Mutating a nanobody against an archaeal TrmB domain protein

The target is a transcription regulator TrmB N-terminal domain-containing protein from Archaeoglobus sulfaticallidus. The site is mainly an exposed set of strands, flanked by loops and helices.

Target sequence: MFYPYYDFDCDVAITEIRGLLKKKSEVKIVKAKLTVDACINALVSAQRESVKLILHVPQKISDAEAEAFKLLLTMDSLTVASLASLLSCSEAKARKLLQGLTARGLARQVKVGRQIQYEPGVNIPHPSALAGISMLYELKDGEPVGEKLLPPSISVNDAERMLKMIWDVKLSDYRLVYYPYHIWKTYEGGKEGIVAVDALTGNVNDFVSKLLAKTILFH

Starting nanobody: QVQLQESGGGLVQAGGSLRLSCAASGRTFSINIMGWFRQAPGKEREFVATIRLGNGDTYYTDSVKGRFTISRDNAKNTVYLQMNSLKPDDTAVYYCAASNRVSSRGFYPEDYDYWGQGTQVTVSS

The two are predicted to dock like this:
Amino acid sequence: MFYPYYDFDCDVAITEIRGLLKKKSEVKIVKAKLTVDACINALVSAQRESVKLILHVPQKISDAEAEAFKLLLTMDSLTVASLASLLSCSEAKARKLLQGLTARGLARQVKVGRQIQYEPGVNIPHPSALAGISMLYELKDGEPVGEKLLPPSISVNDAERMLKMIWDVKLSDYRLVYYPYHIWKTYEGGKEGIVAVDALTGNVNDFVSKLLAKTILFH
Amino acid sequence: QVQLQESGGGLVQAGGSLRLSCAASGRTFSINIMGWFRQAPGKEREFVATIRLGNGDTYYTDSVKGRFTISRDNAKNTVYLQMNSLKPDDTAVYYCAASNRVSSRGFYPEDYDYWGQGTQVTVSS
Repeated sequence: MFYPYYDFDCDVAITEIRGLLKKKSEVKIVKAKLTVDACINALVSAQRESVKLILHVPQKISDAEAEAFKLLLTMDSLTVASLASLLSCSEAKARKLLQGLTARGLARQVKVGRQIQYEPGVNIPHPSALAGISMLYELKDGEPVGEKLLPPSISVNDAERMLKMIWDVKLSDYRLVYYPYHIWKTYEGGKEGIVAVDALTGNVNDFVSKLLAKTILFH
Repeated sequence: QVQLQESGGGLVQAGGSLRLSCAASGRTFSINIMGWFRQAPGKEREFVATIRLGNGDTYYTDSVKGRFTISRDNAKNTVYLQMNSLKPDDTAVYYCAASNRVSSRGFYPEDYDYWGQGTQVTVSS
């Protein structure tokens, strides 16, 4: 089975933020290769073992929540007041945005004395710690012949929006890459399962196994 | 509906200083971010500095941090770029830009809706 990924060539702005809310920040723009799972719209990284899930947000978030999340990742900590100032919005709206992120596990509330702060609820690696599929493997042009091919379920624009939720990025180019998995049906206690073996590394990919089990066995 | 006019460019010796001004007119109350970009001959337009008008946060490209300062007039329709310790490599056309978008920090030209016509800065050795 061939699994779809978007492999992006992009510029990523790396912001170094120091001290308090009113900061003079240095920005360095670096080139990166970022990969998105084209079925579930998840940030992934090519790794020695297999393709690793980095971030998946299964529920769609609003554009305002996405901007608040990006600011939270950039600032490492926000209050309702500081987010309201950054977005030029009311504290009531900023509170609702932070509560929405918290409900999704993207933020966590922390008390520091009498002050309530919000921190990222997830760990996002620096772009230099991520690898695109083309960084580890030589790509061949064209589509696989005679093999089952899983079509992408999300658009390039959806993938771009998800990446912009995490970083200030500019996408310059992309490729739709089909990644080979060997699929094994399993029977354990009378229950069907799926094991996806990465055809390039030979390792089981547990996340792809669980995803394909939901897709293949419940149809 | 927003017009931007740069001024303050010119010829200066290396180590010298210039102050660029950008006056905004029209429907300026919706502007969230203003910034400066520069373009040298044969090169892409590059980010120099931005300021978020709501909270005054500033961002600088690494090659100009410590030498350049972006600031804003209290009247809120003018931003400045103070350029100190100028180098020949700072020679470019400098563009003012503005955006009404809240979702961007303005590091890329595509983040901006409004542009000035540019002002030439030439730094001689």

All structures and effects on binding here are computed predictions, not measurements. Numbering is sequential along each chain, with no antibody scheme.

At the start, binder Thr58, Tyr60 and Asp62 pair backbone to backbone with the target strand running from Lys23 to Val27. In CDR3, binder Phe107 and Tyr108 lie against target Ala13 and Asp168.

Trial 1. Against the starting design, p.Arg52Thr + p.Ser103Tyr is predicted to make a far poorer binder. Binder Arg52, in CDR2, hydrogen-bonds to the backbone of target Leu86, while Ser103, in CDR3, meets target Glu67 and Lys70. The variant cannot be placed reliably, so either lost reach at 52 or added bulk at 103 could be responsible.

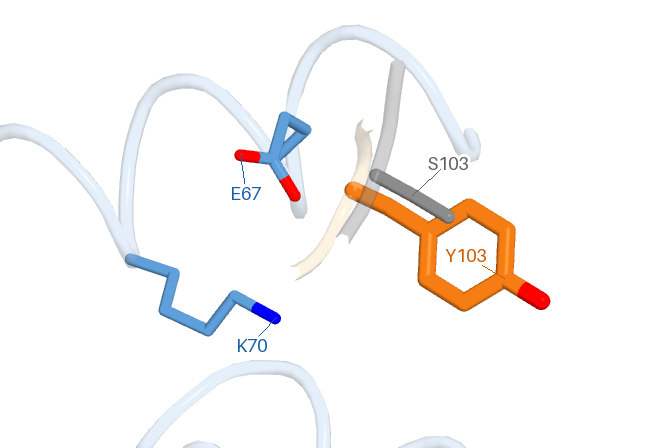
Binder p.Ser103Tyr is overlaid on the earlier pose, with the old side chain gray, the new one orange, and target Glu67 and Lys70 blue. The close-ups each come from a single predicted structure, whose polar contacts are dashed; the text counts only contacts that most of the models share.

Trial 2. For p.Ser104Ala, the prediction is a large setback. This CDR3 serine only grazes target Glu67, yet removing its hydroxyl leaves no credible complex. The contacts do not explain this; perhaps the serine helps shape the loop.

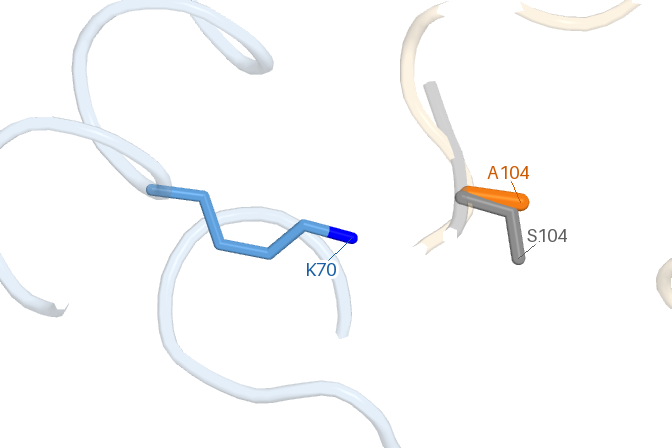
Binder p.Ser104Ala is overlaid on the earlier pose near target Lys70.

Trial 3. Consider p.Ser103Asn + p.Tyr108Gly: predicted affinity falls far below that of the start. Binder Tyr108 lies against target Ile29, Val169 and Lys170 and hydrogen-bonds to the target backbone at Asp11, Ala13 and Asp168. Glycine removes that whole side chain, a plausible reason why the binding mode becomes uncertain, though Asn103 may contribute.

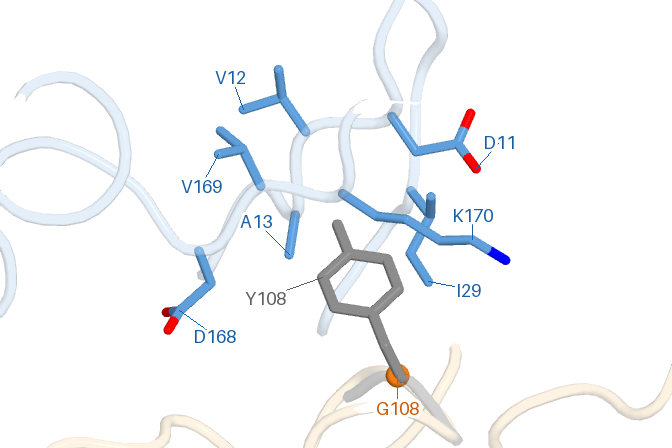
Binder p.Tyr108Gly is overlaid among target Asp11, Ala13, Ile29 and Val169.

Trial 4. Compared with the start, p.Tyr108Leu + p.Glu110Tyr is expected to leave a much weaker binder. Leucine keeps hydrophobicity at 108 but lacks the flat ring, and replacing Glu110 in CDR3 forfeits a salt bridge to target Lys170. No dependable pose emerges, and the two costs cannot be separated.

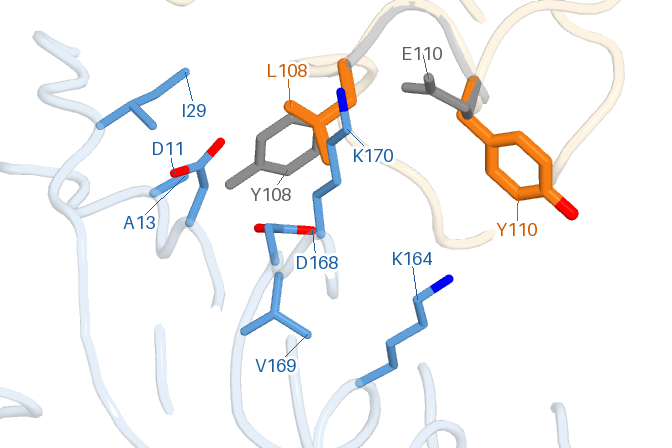
Binder p.Tyr108Leu + p.Glu110Tyr is overlaid near target Ile29, Lys164 and Lys170.

Trial 5. The computed verdict on p.Tyr59Ala + p.Tyr108Leu is a large setback. Binder Tyr59, in CDR2, covers target Thr15, Ser25 and Val27, a surface too broad for alanine. With two interface rings removed together, either loss could explain why the variant has no settled position.

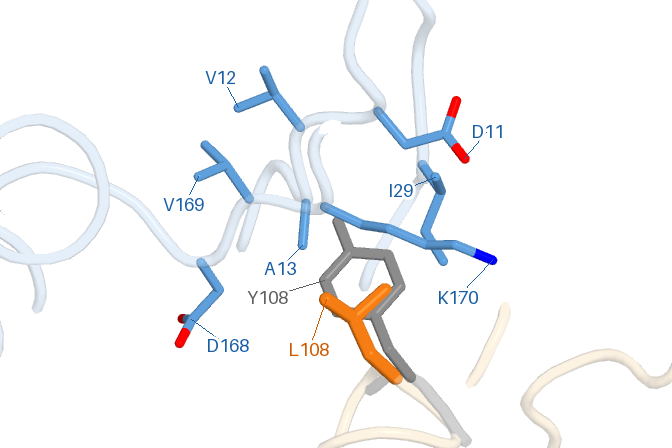
Binder p.Tyr108Leu is overlaid beside target Ala13, Ile29 and Val169.

Trial 6. Take p.Arg52Pro + p.Tyr108His: relative to the start, modelled affinity drops sharply. Proline cannot reproduce the arginine's hydrogen bond to target Leu86 and may distort CDR2, while histidine offers target Ile29 a smaller, more polar ring. Both explanations are inferences, since the new complex is too uncertain to read.

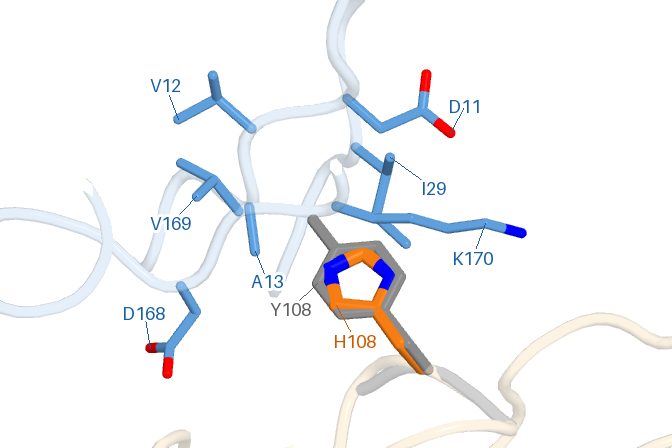
Binder p.Tyr108His is overlaid among target Asp11, Ile29 and Asp168.

Trial 7. Against the start, p.Phe107Gly + p.Tyr108Arg is predicted to give a far poorer binder. Binder Phe107 rests on target Ala13, Val27 and Asp168, so these mutations strip adjacent rings from a partly hydrophobic patch and introduce a charge. That probably explains the lack of a convincing pose.

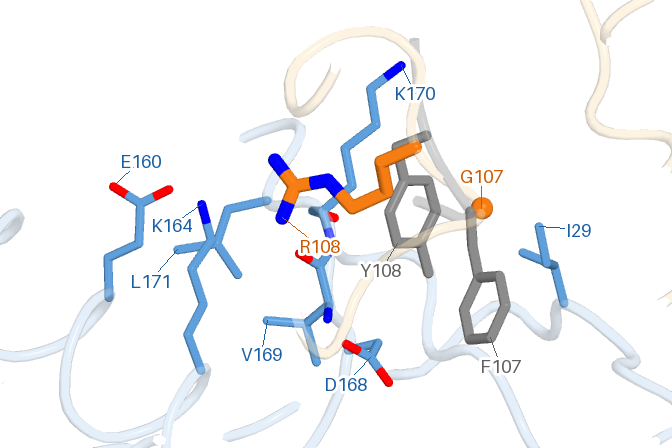
Binder p.Phe107Gly + p.Tyr108Arg is overlaid near target Ile29, Glu160, Lys164 and Asp168.

Trial 8. For p.Asp57Tyr + p.Tyr108Arg, the modelled result is a severe setback. Binder Asp57, in CDR2, only brushes target Leu21, Lys22, Lys23 and Leu86. Losing the well-embedded Tyr108 seems the likelier cause, but with two mutations and no trustworthy structure, Tyr57 cannot be judged.

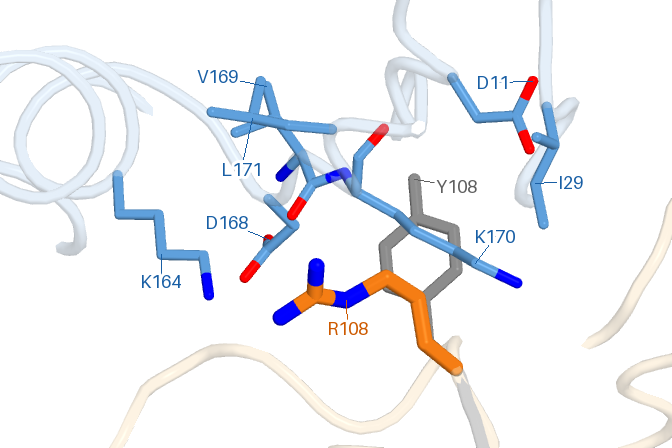
Binder p.Tyr108Arg is overlaid beside target Asp11, Ile29, Asp168 and Lys170.

Trial 9. Consider p.Tyr108Asp: predicted affinity is far lower than at the start, which remains the best design so far. Changing this position alone is enough to leave the pose undefined. Aspartate probably fills too little of the site and brings negative charge close to target Asp11 and Asp168.

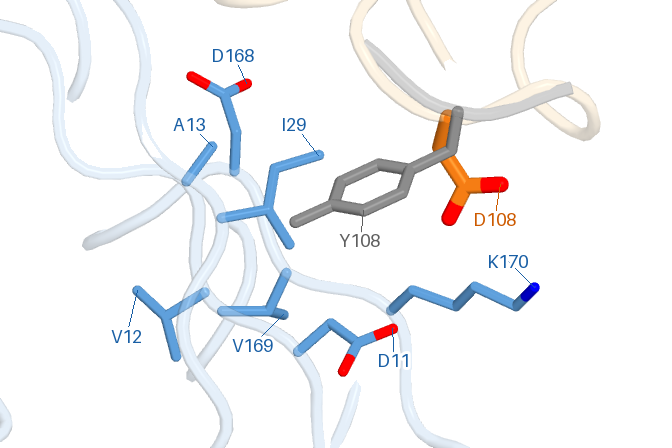
Binder p.Tyr108Asp is overlaid among target Asp11, Ile29 and Asp168.

Trial 10. Against the start, p.Tyr108Phe is predicted to make a better binder. The hydrogen bonds to the target backbone disappear, but the ring still nestles among target Asp11, Ala13, Ile29, Asp168, Val169 and Lys170. The site therefore seems to value the six-membered ring, while the hydroxyl may not repay the cost of shedding its water. Phe108 is carried forward.

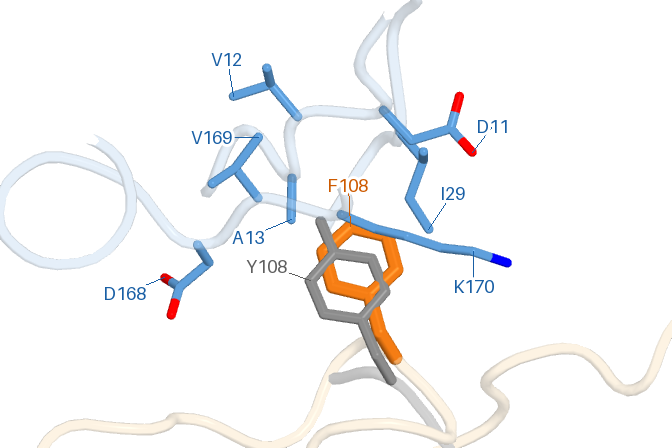
Binder p.Tyr108Phe is shown with target Asp11, Ala13, Ile29 and Val169.

Trial 11. The prediction for p.Arg105Leu + p.Glu110Gly is a large setback from the best design so far. Binder Arg105, in CDR3, touches target Thr74 and pairs with target Asp168, while binder Glu110 pairs with target Lys170. Neither salt bridge can survive, and the variant has no reliable placement. Lost charge pairing or a looser loop could be the cause.

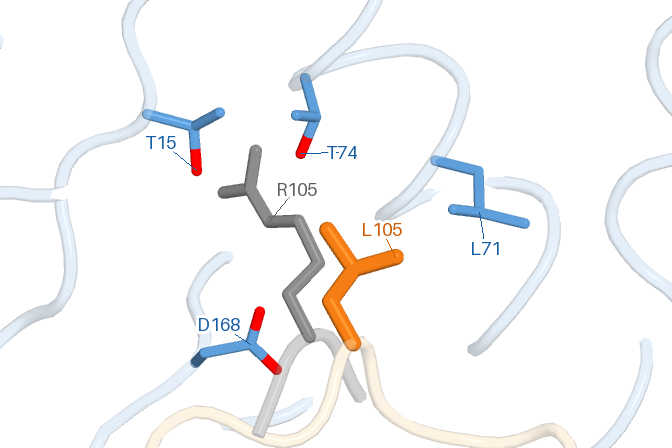
Binder p.Arg105Leu is shown with target Thr15, Leu71, Thr74 and Asp168.

Trial 12. Take p.Val102Phe: expected affinity is about level with the best design so far. Binder Val102, in CDR3, leans on target Leu87, whereas phenylalanine only skims target Glu67 and Leu87. The extra bulk apparently finds no pocket to fill, and valine stays.

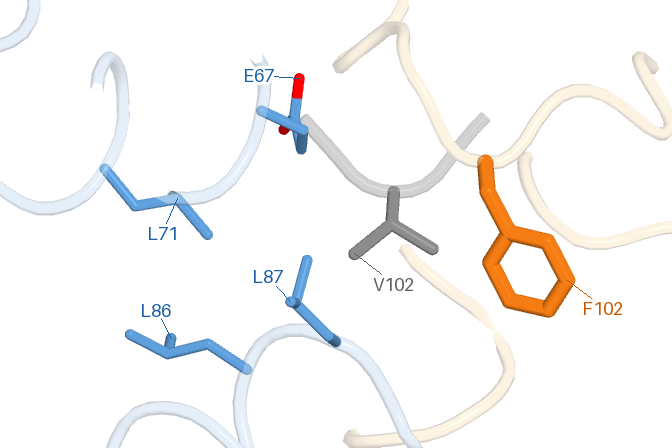
Binder p.Val102Phe is shown with target Glu67, Leu71, Leu86 and Leu87.

Trial 13. Against the best design so far, p.Ile33Thr + p.Asn100Arg is predicted to leave binding essentially unchanged. Neither binder position, in CDR1 and CDR3 respectively, consistently reaches the target before or after. Binder Ser103 loses its contact with target Glu67 at no evident net cost. The pair is not kept.

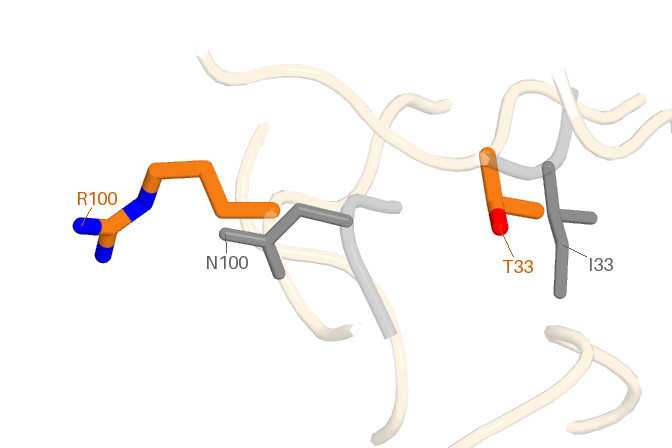
Binder p.Ile33Thr + p.Asn100Arg is shown with no target residue close enough to draw.

Trial 14. For p.Arg105Gly + p.Phe107Tyr, the computed outcome is an improvement. Binder Gly105 gives up the contact with target Thr74 and the salt bridge to target Asp168, while binder Tyr107 keeps the phenylalanine's neighbours. The contacts do not explain the gain, though glycine might let CDR3 settle more comfortably. The Arg105 salt bridge looks dispensable, which points suspicion in trial 11 toward Leu105 or the loss of Glu110. Both mutations are carried forward.

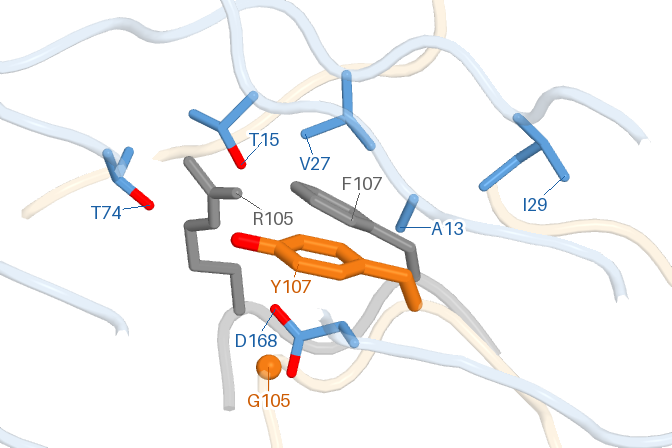
Binder p.Arg105Gly + p.Phe107Tyr is shown with target Ala13, Val27, Thr74 and Asp168.

Trial 15. Consider p.Asp57Trp + p.Tyr107Phe: predicted affinity rises above that of the best design so far. In that design, binder Asp57 forms a salt bridge with target Lys23. Tryptophan instead spreads across target Ile17, Leu20, Lys23, Lys24 and Leu86, and binder Asn55 gains a hydrogen bond to the backbone of that Leu86. The restored Phe107 has the same partners as tyrosine, so nonpolar burial at 57 is the likelier source of the gain, although it is not tested alone. Both mutations are kept.

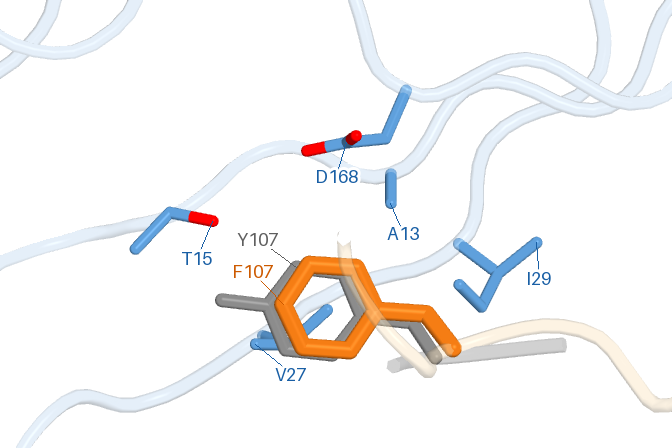
Binder p.Tyr107Phe is shown with target Ala13, Val27 and Asp168.

Trial 16. Against the best design so far, p.Arg52Ile + p.Trp57Asp is predicted to give a poorer binder. Binder Arg52 by now forms a salt bridge with target Glu67, whereas isoleucine makes no lasting contact. Aspartate at 57 merely grazes target Lys23, and the bond from binder Asn55 to target Leu86 goes too. Binder Asp62, Val102 and Ser103 pick up contacts with target Lys28, Leu87 and Glu67 respectively, apparently too little to compensate. Neither mutation is kept.

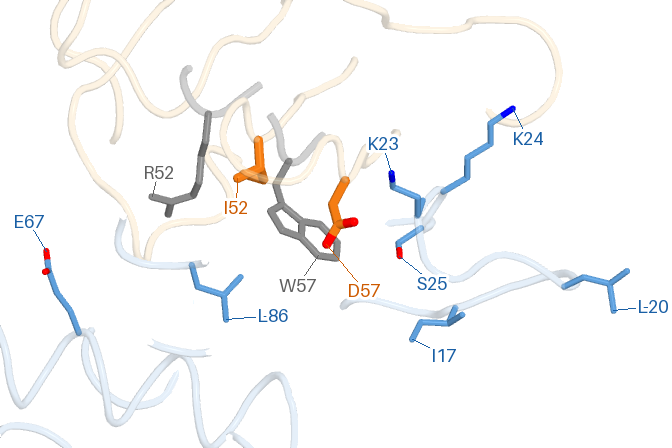
Binder p.Arg52Ile + p.Trp57Asp is shown with target Ile17, Leu20, Lys23, Glu67 and Leu86.

The overall best design comes from trial 15 and differs from the start by p.Asp57Trp + p.Arg105Gly + p.Tyr108Phe. It is predicted to bind far better than the start, with a confidently modelled interface.

Final nanobody: QVQLQESGGGLVQAGGSLRLSCAASGRTFSINIMGWFRQAPGKEREFVATIRLGNGWTYYTDSVKGRFTISRDNAKNTVYLQMNSLKPDDTAVYYCAASNRVSSGGFFPEDYDYWGQGTQVTVSS

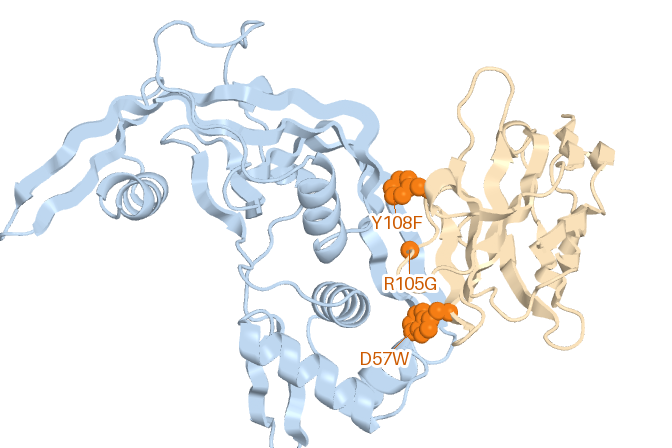
The final complex is shown with the target pale blue, the binder pale orange and the side chains that differ from the start as orange spheres.

The predictions favor a binder that pairs its backbone at 58, 60 and 62 with target Lys23, Ser25 and Val27, then covers the surrounding surface with aromatic rings. The clearest preference is phenylalanine at binder 108, against target Ala13, Ile29 and Val169. Paired mutations also support phenylalanine or tyrosine at 107, tyrosine at 59, and tryptophan at 57, reaching target Ile17, Leu20 and Leu86.

Around these rings, the favored design keeps binder Arg52 and Glu110 opposite target Glu67 and Lys170, retains Ser104, and accepts glycine at 105. Extra bulk at 102 brings no predicted gain. The changes to avoid are alanine at 104, probably the loss of Arg52 or Glu110, and above all a small or charged side chain in place of the ring at 108.